Biochemist: The target is an endonuclease from the Parcubacteria group, possibly just one domain of it, and the binder is a 93-residue minibinder.

Target sequence: MDSIYLLISETGDKTYIGFTNDIRERIKKHKDQHVKSTKYFGKFRCFIIENIDNIREARIREKYWKSCVGRKKLKYLFNHGPIV

Starting binder: MSPSERARREVSRQLRRAGLDELADLALAPPERASPEVRFVLRAVAHGGVEFAINASLSLLDIDSPDFREVQRAPSAEEARRRARRYLRRLAQ

Backbone model:
Amino acid sequence: MDSIYLLISETGDKTYIGFTNDIRERIKKHKDQHVKSTKYFGKFRCFIIENIDNIREARIREKYWKSCVGRKKLKYLFNHGPIV
Amino acid sequence: MSPSERARREVSRQLRRAGLDELADLALAPPERASPEVRFVLRAVAHGGVEFAINASLSLLDIDSPDFREVQRAPSAEEARRRARRYLRRLAQ
């Protein structure tokens, strides 16, 4: 099972879309600042976008979420903010 | 009927089709009846559909929580989604 996920900095100005087969291990690496792309995000939130068994399908979905349309959907959700 | 009311009815319809009746009821209820977590889920349904919202709701969990671990340990994406849906039902209660 592969996961597509979104990291958003607490201020909402920095985002990263990732792909992994071990979401807990990957989130811990981000928290420990061991991922170059997100090393300077500070505090962040992680959203699991999709879990997918088929690797070919997972790669297609990753490309979709990294597209303008996909990012726009994610940005709107974030701009109205989960509360709590 | 206002655009806001139409949007909430559509969210409710999608949730009911997915078997999430309590969330579907909260979509039609006064906003103050819904917790901040439920409002996040309802917004996620409005923008990404029920399947997107089921996954996005996991962002409300600590990665070390039992519920998050159970979803991570699922043997398939279908079981992961089933486990996430179970968490989502508890949010509505």

What is the site like?

Structural biologist: It spans strands, flanking helices and the C-terminal tail, mixing hydrophobic side chains with basic ones. The structures here are models, so every effect on binding is a prediction rather than a measurement.

Biochemist: Taking the starting binder as the template, what does the substitution A77G do?

Structural biologist: Predicted binding is much weaker. Binder A77, in helix 6, rests against target N51 and I52, with a backbone hydrogen bond to D53. The glycine candidate has no reliable pose, but losing the methyl group and loosening the helix could both matter.

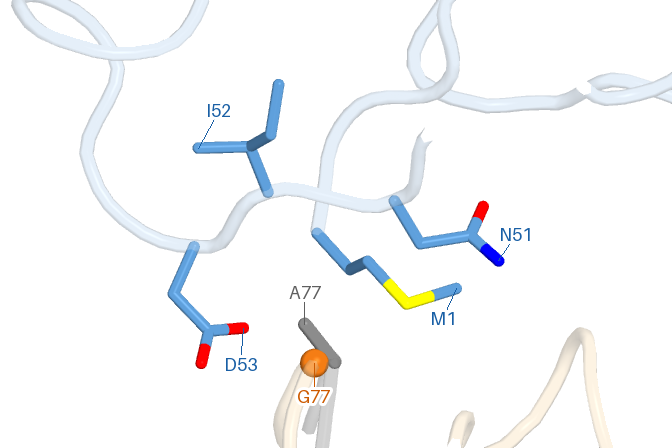
A77G beside target N51, I52 and D53, with the old side chain gray, the new one orange and target residues blue. The close-ups each come from a single predicted structure, whose polar contacts are dashed; only those that persist from model to model count as bonds in the text.

Biochemist: What about P36M, in helix 3?

Structural biologist: It is predicted to be damaging. The binder's proline only grazes target V84, and methionine finds no lasting partner. So marginal a contact hardly explains the result.

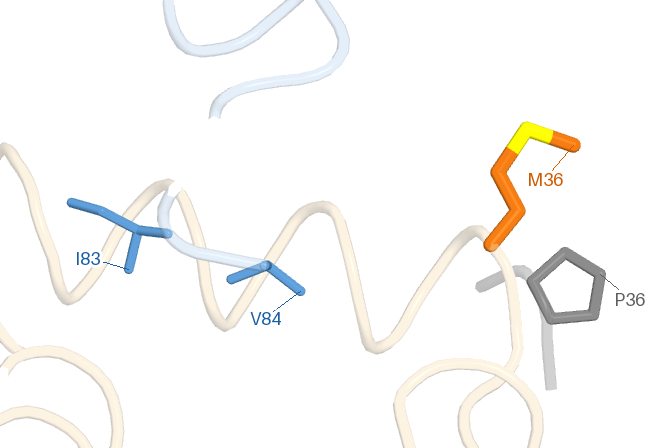
P36M near target I83 and V84.

Biochemist: And P36W?

Structural biologist: The modelled interaction gets weaker here too. Tryptophan merely brushes target R45. Perhaps proline's rigidity suits the start of this helix.

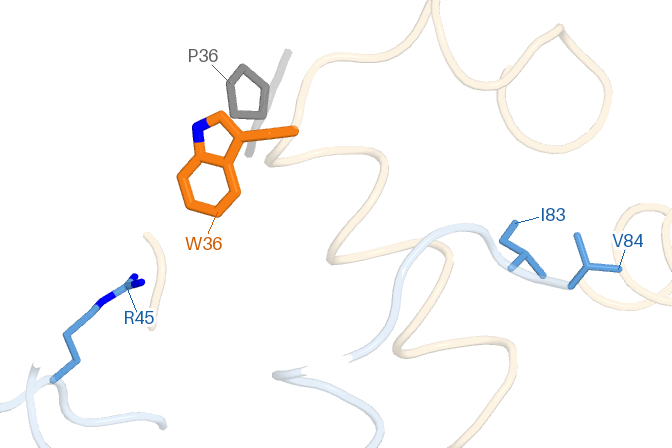
P36W with target R45, I83 and V84.

Biochemist: Next door, E37P?

Structural biologist: It is predicted to be tolerated, with essentially no change, and the template stays. Binder E37 lies against target V84, while proline makes no consistent contact, so that interaction seems dispensable in this pose.

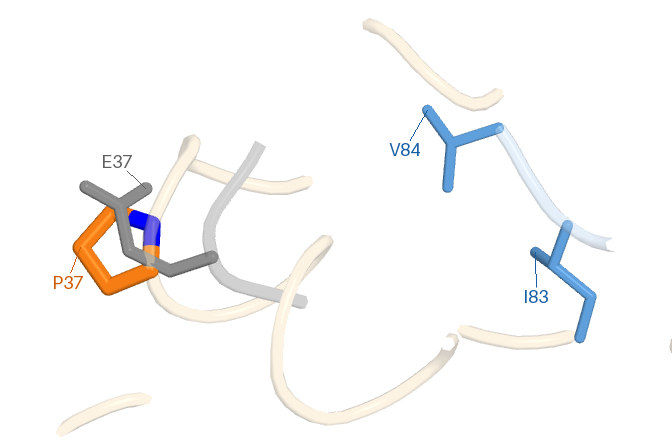
E37P near target I83 and V84.

Biochemist: How does N55L fare, in helix 4?

Structural biologist: This candidate is predicted to bind far more weakly. Binder N55 skims the target strand from I48 to N51, and with leucine the docking becomes uncertain. An exposed strand backbone may need a polar neighbor.

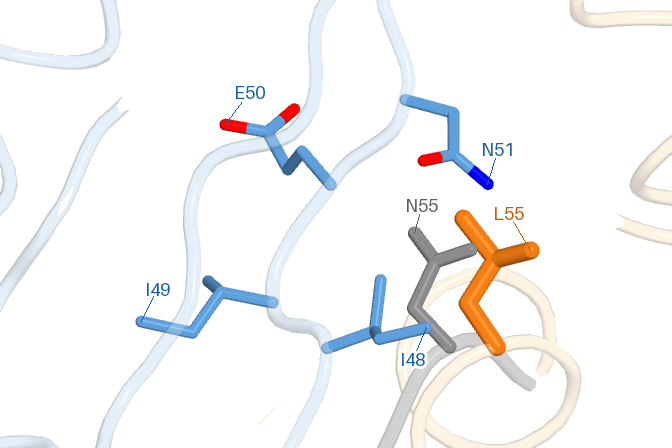
N55L alongside target I48, I49, E50 and N51.

Biochemist: What happens with R73D, in helix 5?

Structural biologist: Predicted binding is stronger, and this becomes the template. The binder's arginine has no regular partner, whereas aspartate forms a salt bridge with target R24, so complementary charge plausibly helps. The pose also moves: binder D64 gives up its own bridge to R24, binder F52 and N55 meet target F78 and I48 respectively, and binder Q72 switches its hydrogen bond from target D22 to N51.

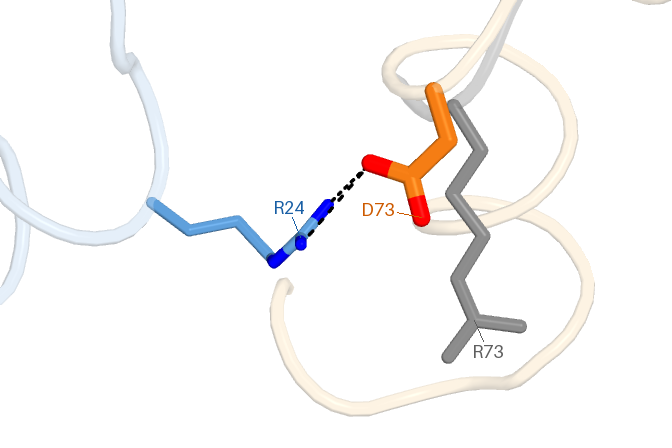
R73D with target R24.

Biochemist: And Q72L, in the same helix?

Structural biologist: The modelled interaction gets weaker, so the template keeps glutamine. Binder Q72 hydrogen-bonds to target S3 and N51 and touches I23. Leucine reaches target I23 and I48 but cannot make those bonds, and binder F68 loses hold of I23. Here the added hydrophobic contact apparently falls short of compensating.

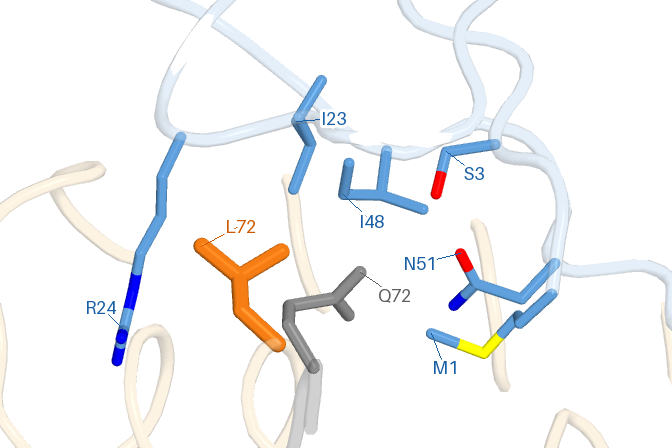
Q72L among target S3, I23, I48 and N51.

Biochemist: What does V45A/I63V give?

Structural biologist: The pair is predicted to be advantageous, and both enter the template. Binder position 45, in helix 3, has no persistent target contact either way. In the binder's loop, I63 touches target I27 and K28, while valine keeps only I27. Binder H47 also leaves target L77. These losses don't explain the gain, and neither substitution can be credited alone.

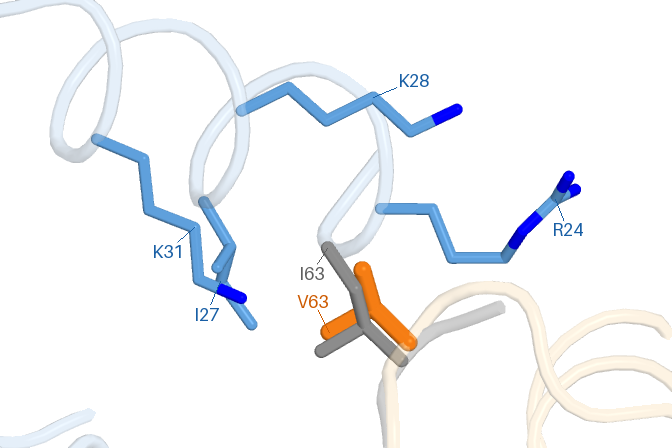
I63V near target R24, I27, K28 and K31.

Biochemist: And G48L/Q72L?

Structural biologist: This candidate is predicted to bind more tightly and takes over as the template. Binder G48, in helix 3, scarcely reaches target L77, but leucine nestles against W65, K73 and L77. Binder L72 retains target I23 while giving up I48 and the hydrogen bond to N51. The binder repositions, bringing its A7 to target V84 and its P36 and E37 to target R45, as its H47 leaves target H80 and G81. Since Q72L alone is unfavorable on an earlier template, filling the hydrophobic patch with L48 is the likelier cause, though G48L is never tested alone.

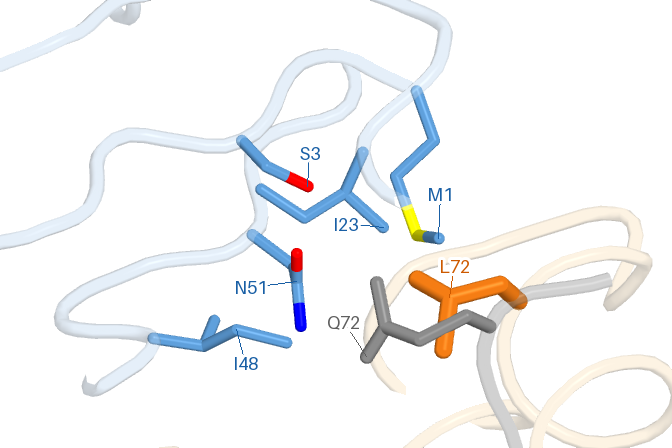
Q72L with target S3, I23, I48 and N51.

Biochemist: What comes of H47R/P75I?

Structural biologist: Predicted binding is much weaker. Binder H47, in helix 3, now leans on target L77, and arginine adds Y76. In a binder loop, P75 grazes target D53, whereas isoleucine contacts N51. Meanwhile binder F40 loses target L6 and I49, and binder F52 also loses I49. That disrupted packing may outweigh the additions, but the blame cannot be divided between the substitutions.

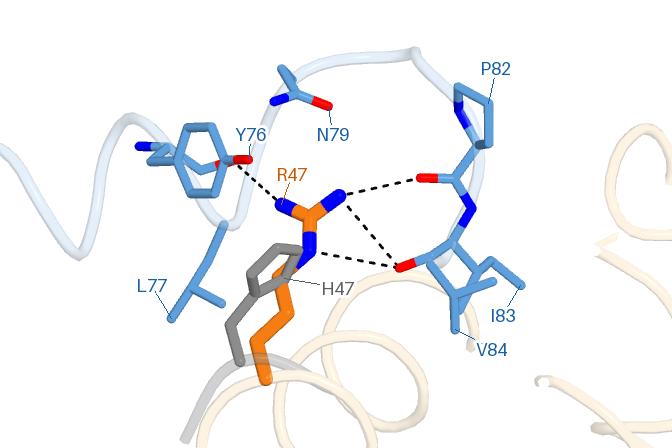
H47R near target Y76, L77 and the tail residues P82 to V84.

Biochemist: And H47F by itself?

Structural biologist: It is predicted to be severely damaging. Phenylalanine trades target L77 for K73 and Y76. Binder A44 and F52 pick up L77, but the binder's contacts with target R45, and that of its A7 with target V84, disappear. A larger residue here may seat helix 3 differently.

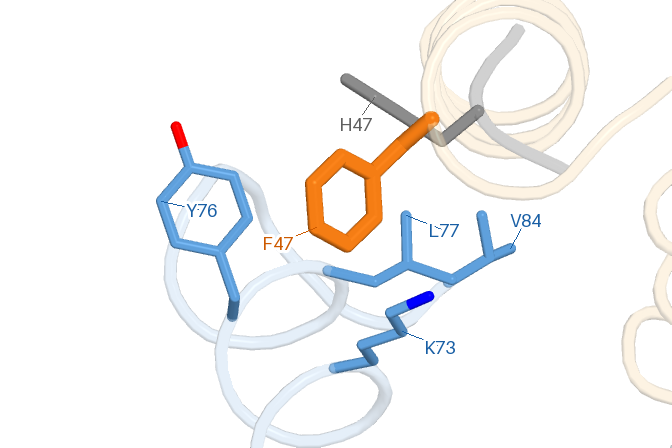
H47F with target K73, Y76 and L77.

Biochemist: What about A7E/A77M?

Structural biologist: The modelled interaction gets far weaker. Binder A7, in helix 1, touches target V84, and binder A77 sits against target N51 with its backbone bonded to D53. No trustworthy pose emerges afterward. Charge beside a valine or crowding at position 77 could be responsible.

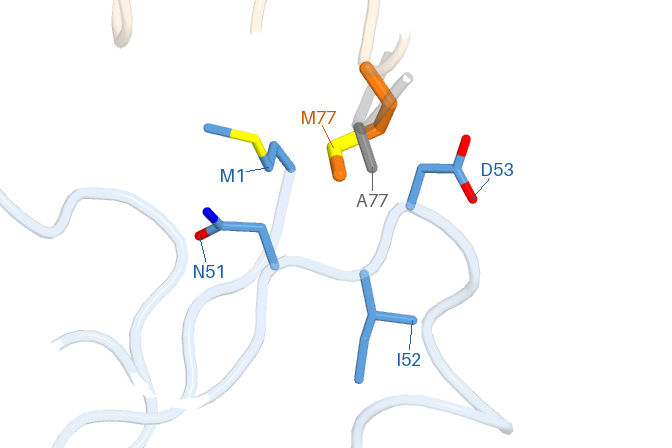
A77M beside target M1, N51, I52 and D53.

Biochemist: Back in helix 3, R43Y?

Structural biologist: Predicted binding drops sharply. Binder R43 hydrogen-bonds to the backbone of target L77, F78, H80 and G81. Tyrosine lies along the same region without those bonds, and the binder's contacts with target R45 go too. Arginine's spread of hydrogen-bond donors probably suits the carbonyls exposed where the target helix ends.

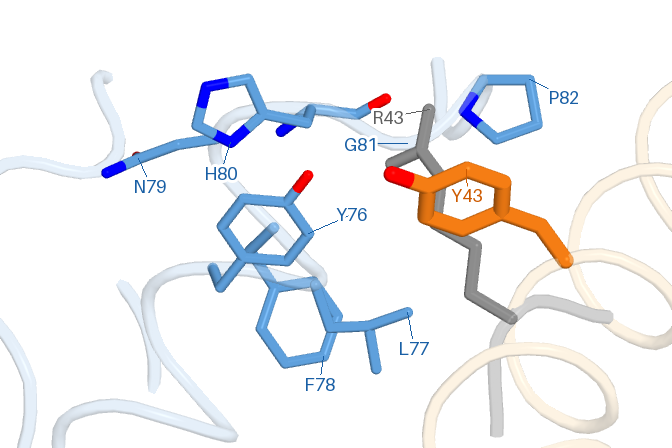
R43Y against the target stretch from Y76 to P82.

Biochemist: How about F40K, a turn earlier?

Structural biologist: This candidate is predicted to bind much more weakly. Binder F40 fits among target L6, F47, I49, L77 and F78. Lysine holds none of them, and the pose changes. A charged group is presumably a poor match for this hydrophobic pocket.

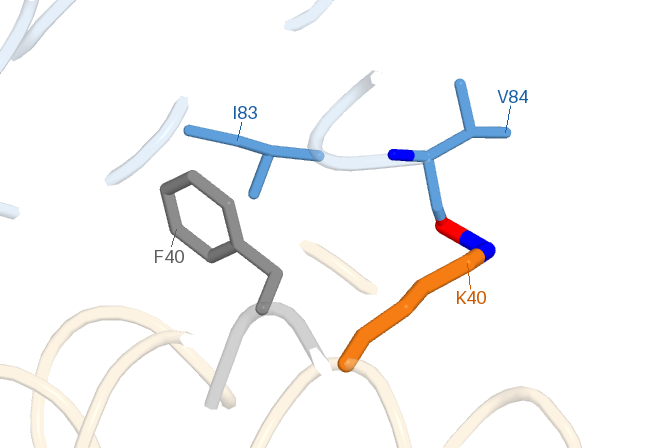
F40K near target I83 and V84, with the old binder laid onto the new pose.

Biochemist: And E37Y/L48K?

Structural biologist: Together they are predicted to be very damaging. Binder E37 now forms a salt bridge with target R45 and touches F47, while binder L48 covers target W65, K73 and L77. The new pose is too uncertain to read. Either removing the bridge or putting lysine on a hydrophobic patch beside target K73 could hurt.

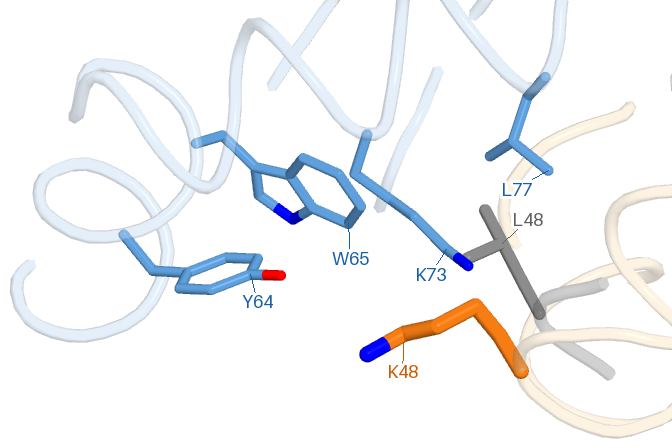
L48K with target Y64, W65, K73 and L77.

Biochemist: What does P36Y do on this template?

Structural biologist: The modelled interaction gets much weaker. Binder P36 is now tucked against target R45 and F78. Tyrosine only brushes R45, and binder E37 loses its salt bridge and its contact with target F47. As with methionine and tryptophan, a larger, less constrained residue seems a poor substitute for proline.

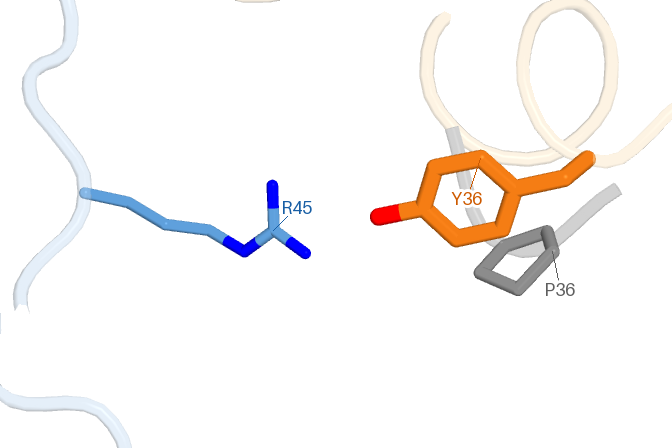
P36Y near target R45, with the old binder laid onto the new pose.

Biochemist: And F40Y?

Structural biologist: Predicted binding is far weaker. Of binder F40's pocket partners, tyrosine keeps only target L77, and it picks up G81 as the binder shifts and loses its contacts with target R45. The pocket likely has no room or partner for the hydroxyl.

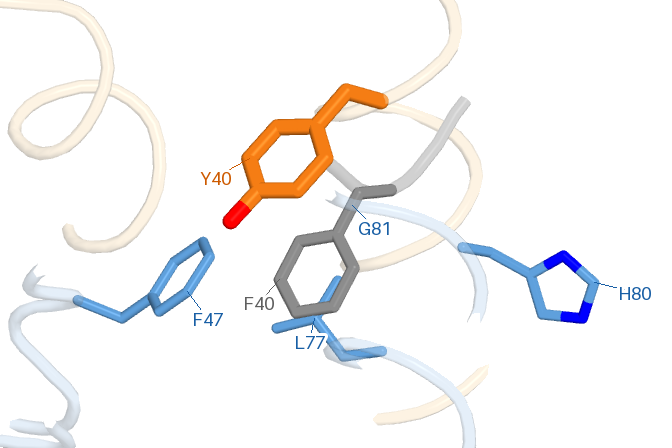
F40Y with target F47, L77, H80 and G81.

Biochemist: Which design is best overall?

Structural biologist: The template carrying V45A/G48L/I63V/Q72L/R73D. It is predicted to bind far more tightly than the starting binder, and its modelled interface is confident.

Final binder: MSPSERARREVSRQLRRAGLDELADLALAPPERASPEVRFVLRAAAHLGVEFAINASLSLLDVDSPDFREVLDAPSAEEARRRARRYLRRLAQ

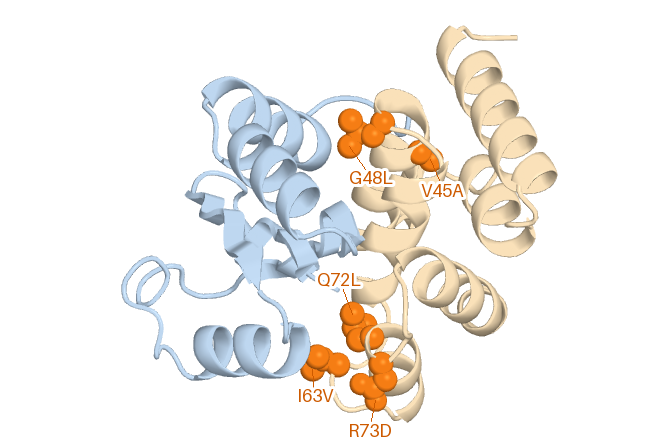
The final complex, with the target pale blue, the binder pale orange and side chains that differ from the start as orange spheres.

Biochemist: So what does this target want from a binder?

Structural biologist: The predictions favor hydrophobic packing bordered by specific polar contacts, much of it from helix 3. They favor phenylalanine at binder 40 for the pocket around target F47, I49 and F78, arginine at 43 for the target backbone from L77 to G81, and probably leucine at 48 for target W65 and L77. Binder N55 hydrogen-bonds to the backbone of target I49, binder E37 pairs with target R45, and binder V63, F68 and L72 cover the target helix bearing I23, R24 and I27. Aspartate is preferred over arginine at binder 73, although its salt bridge is absent from the final model.

The predictions also favor keeping binder P36, H47 and A77. They argue against bulk at 36, phenylalanine at 47, a charge or hydroxyl at 40, glycine at 77, and hydrophobic or aromatic replacements for the hydrogen-bonding side chains at 43 and 55.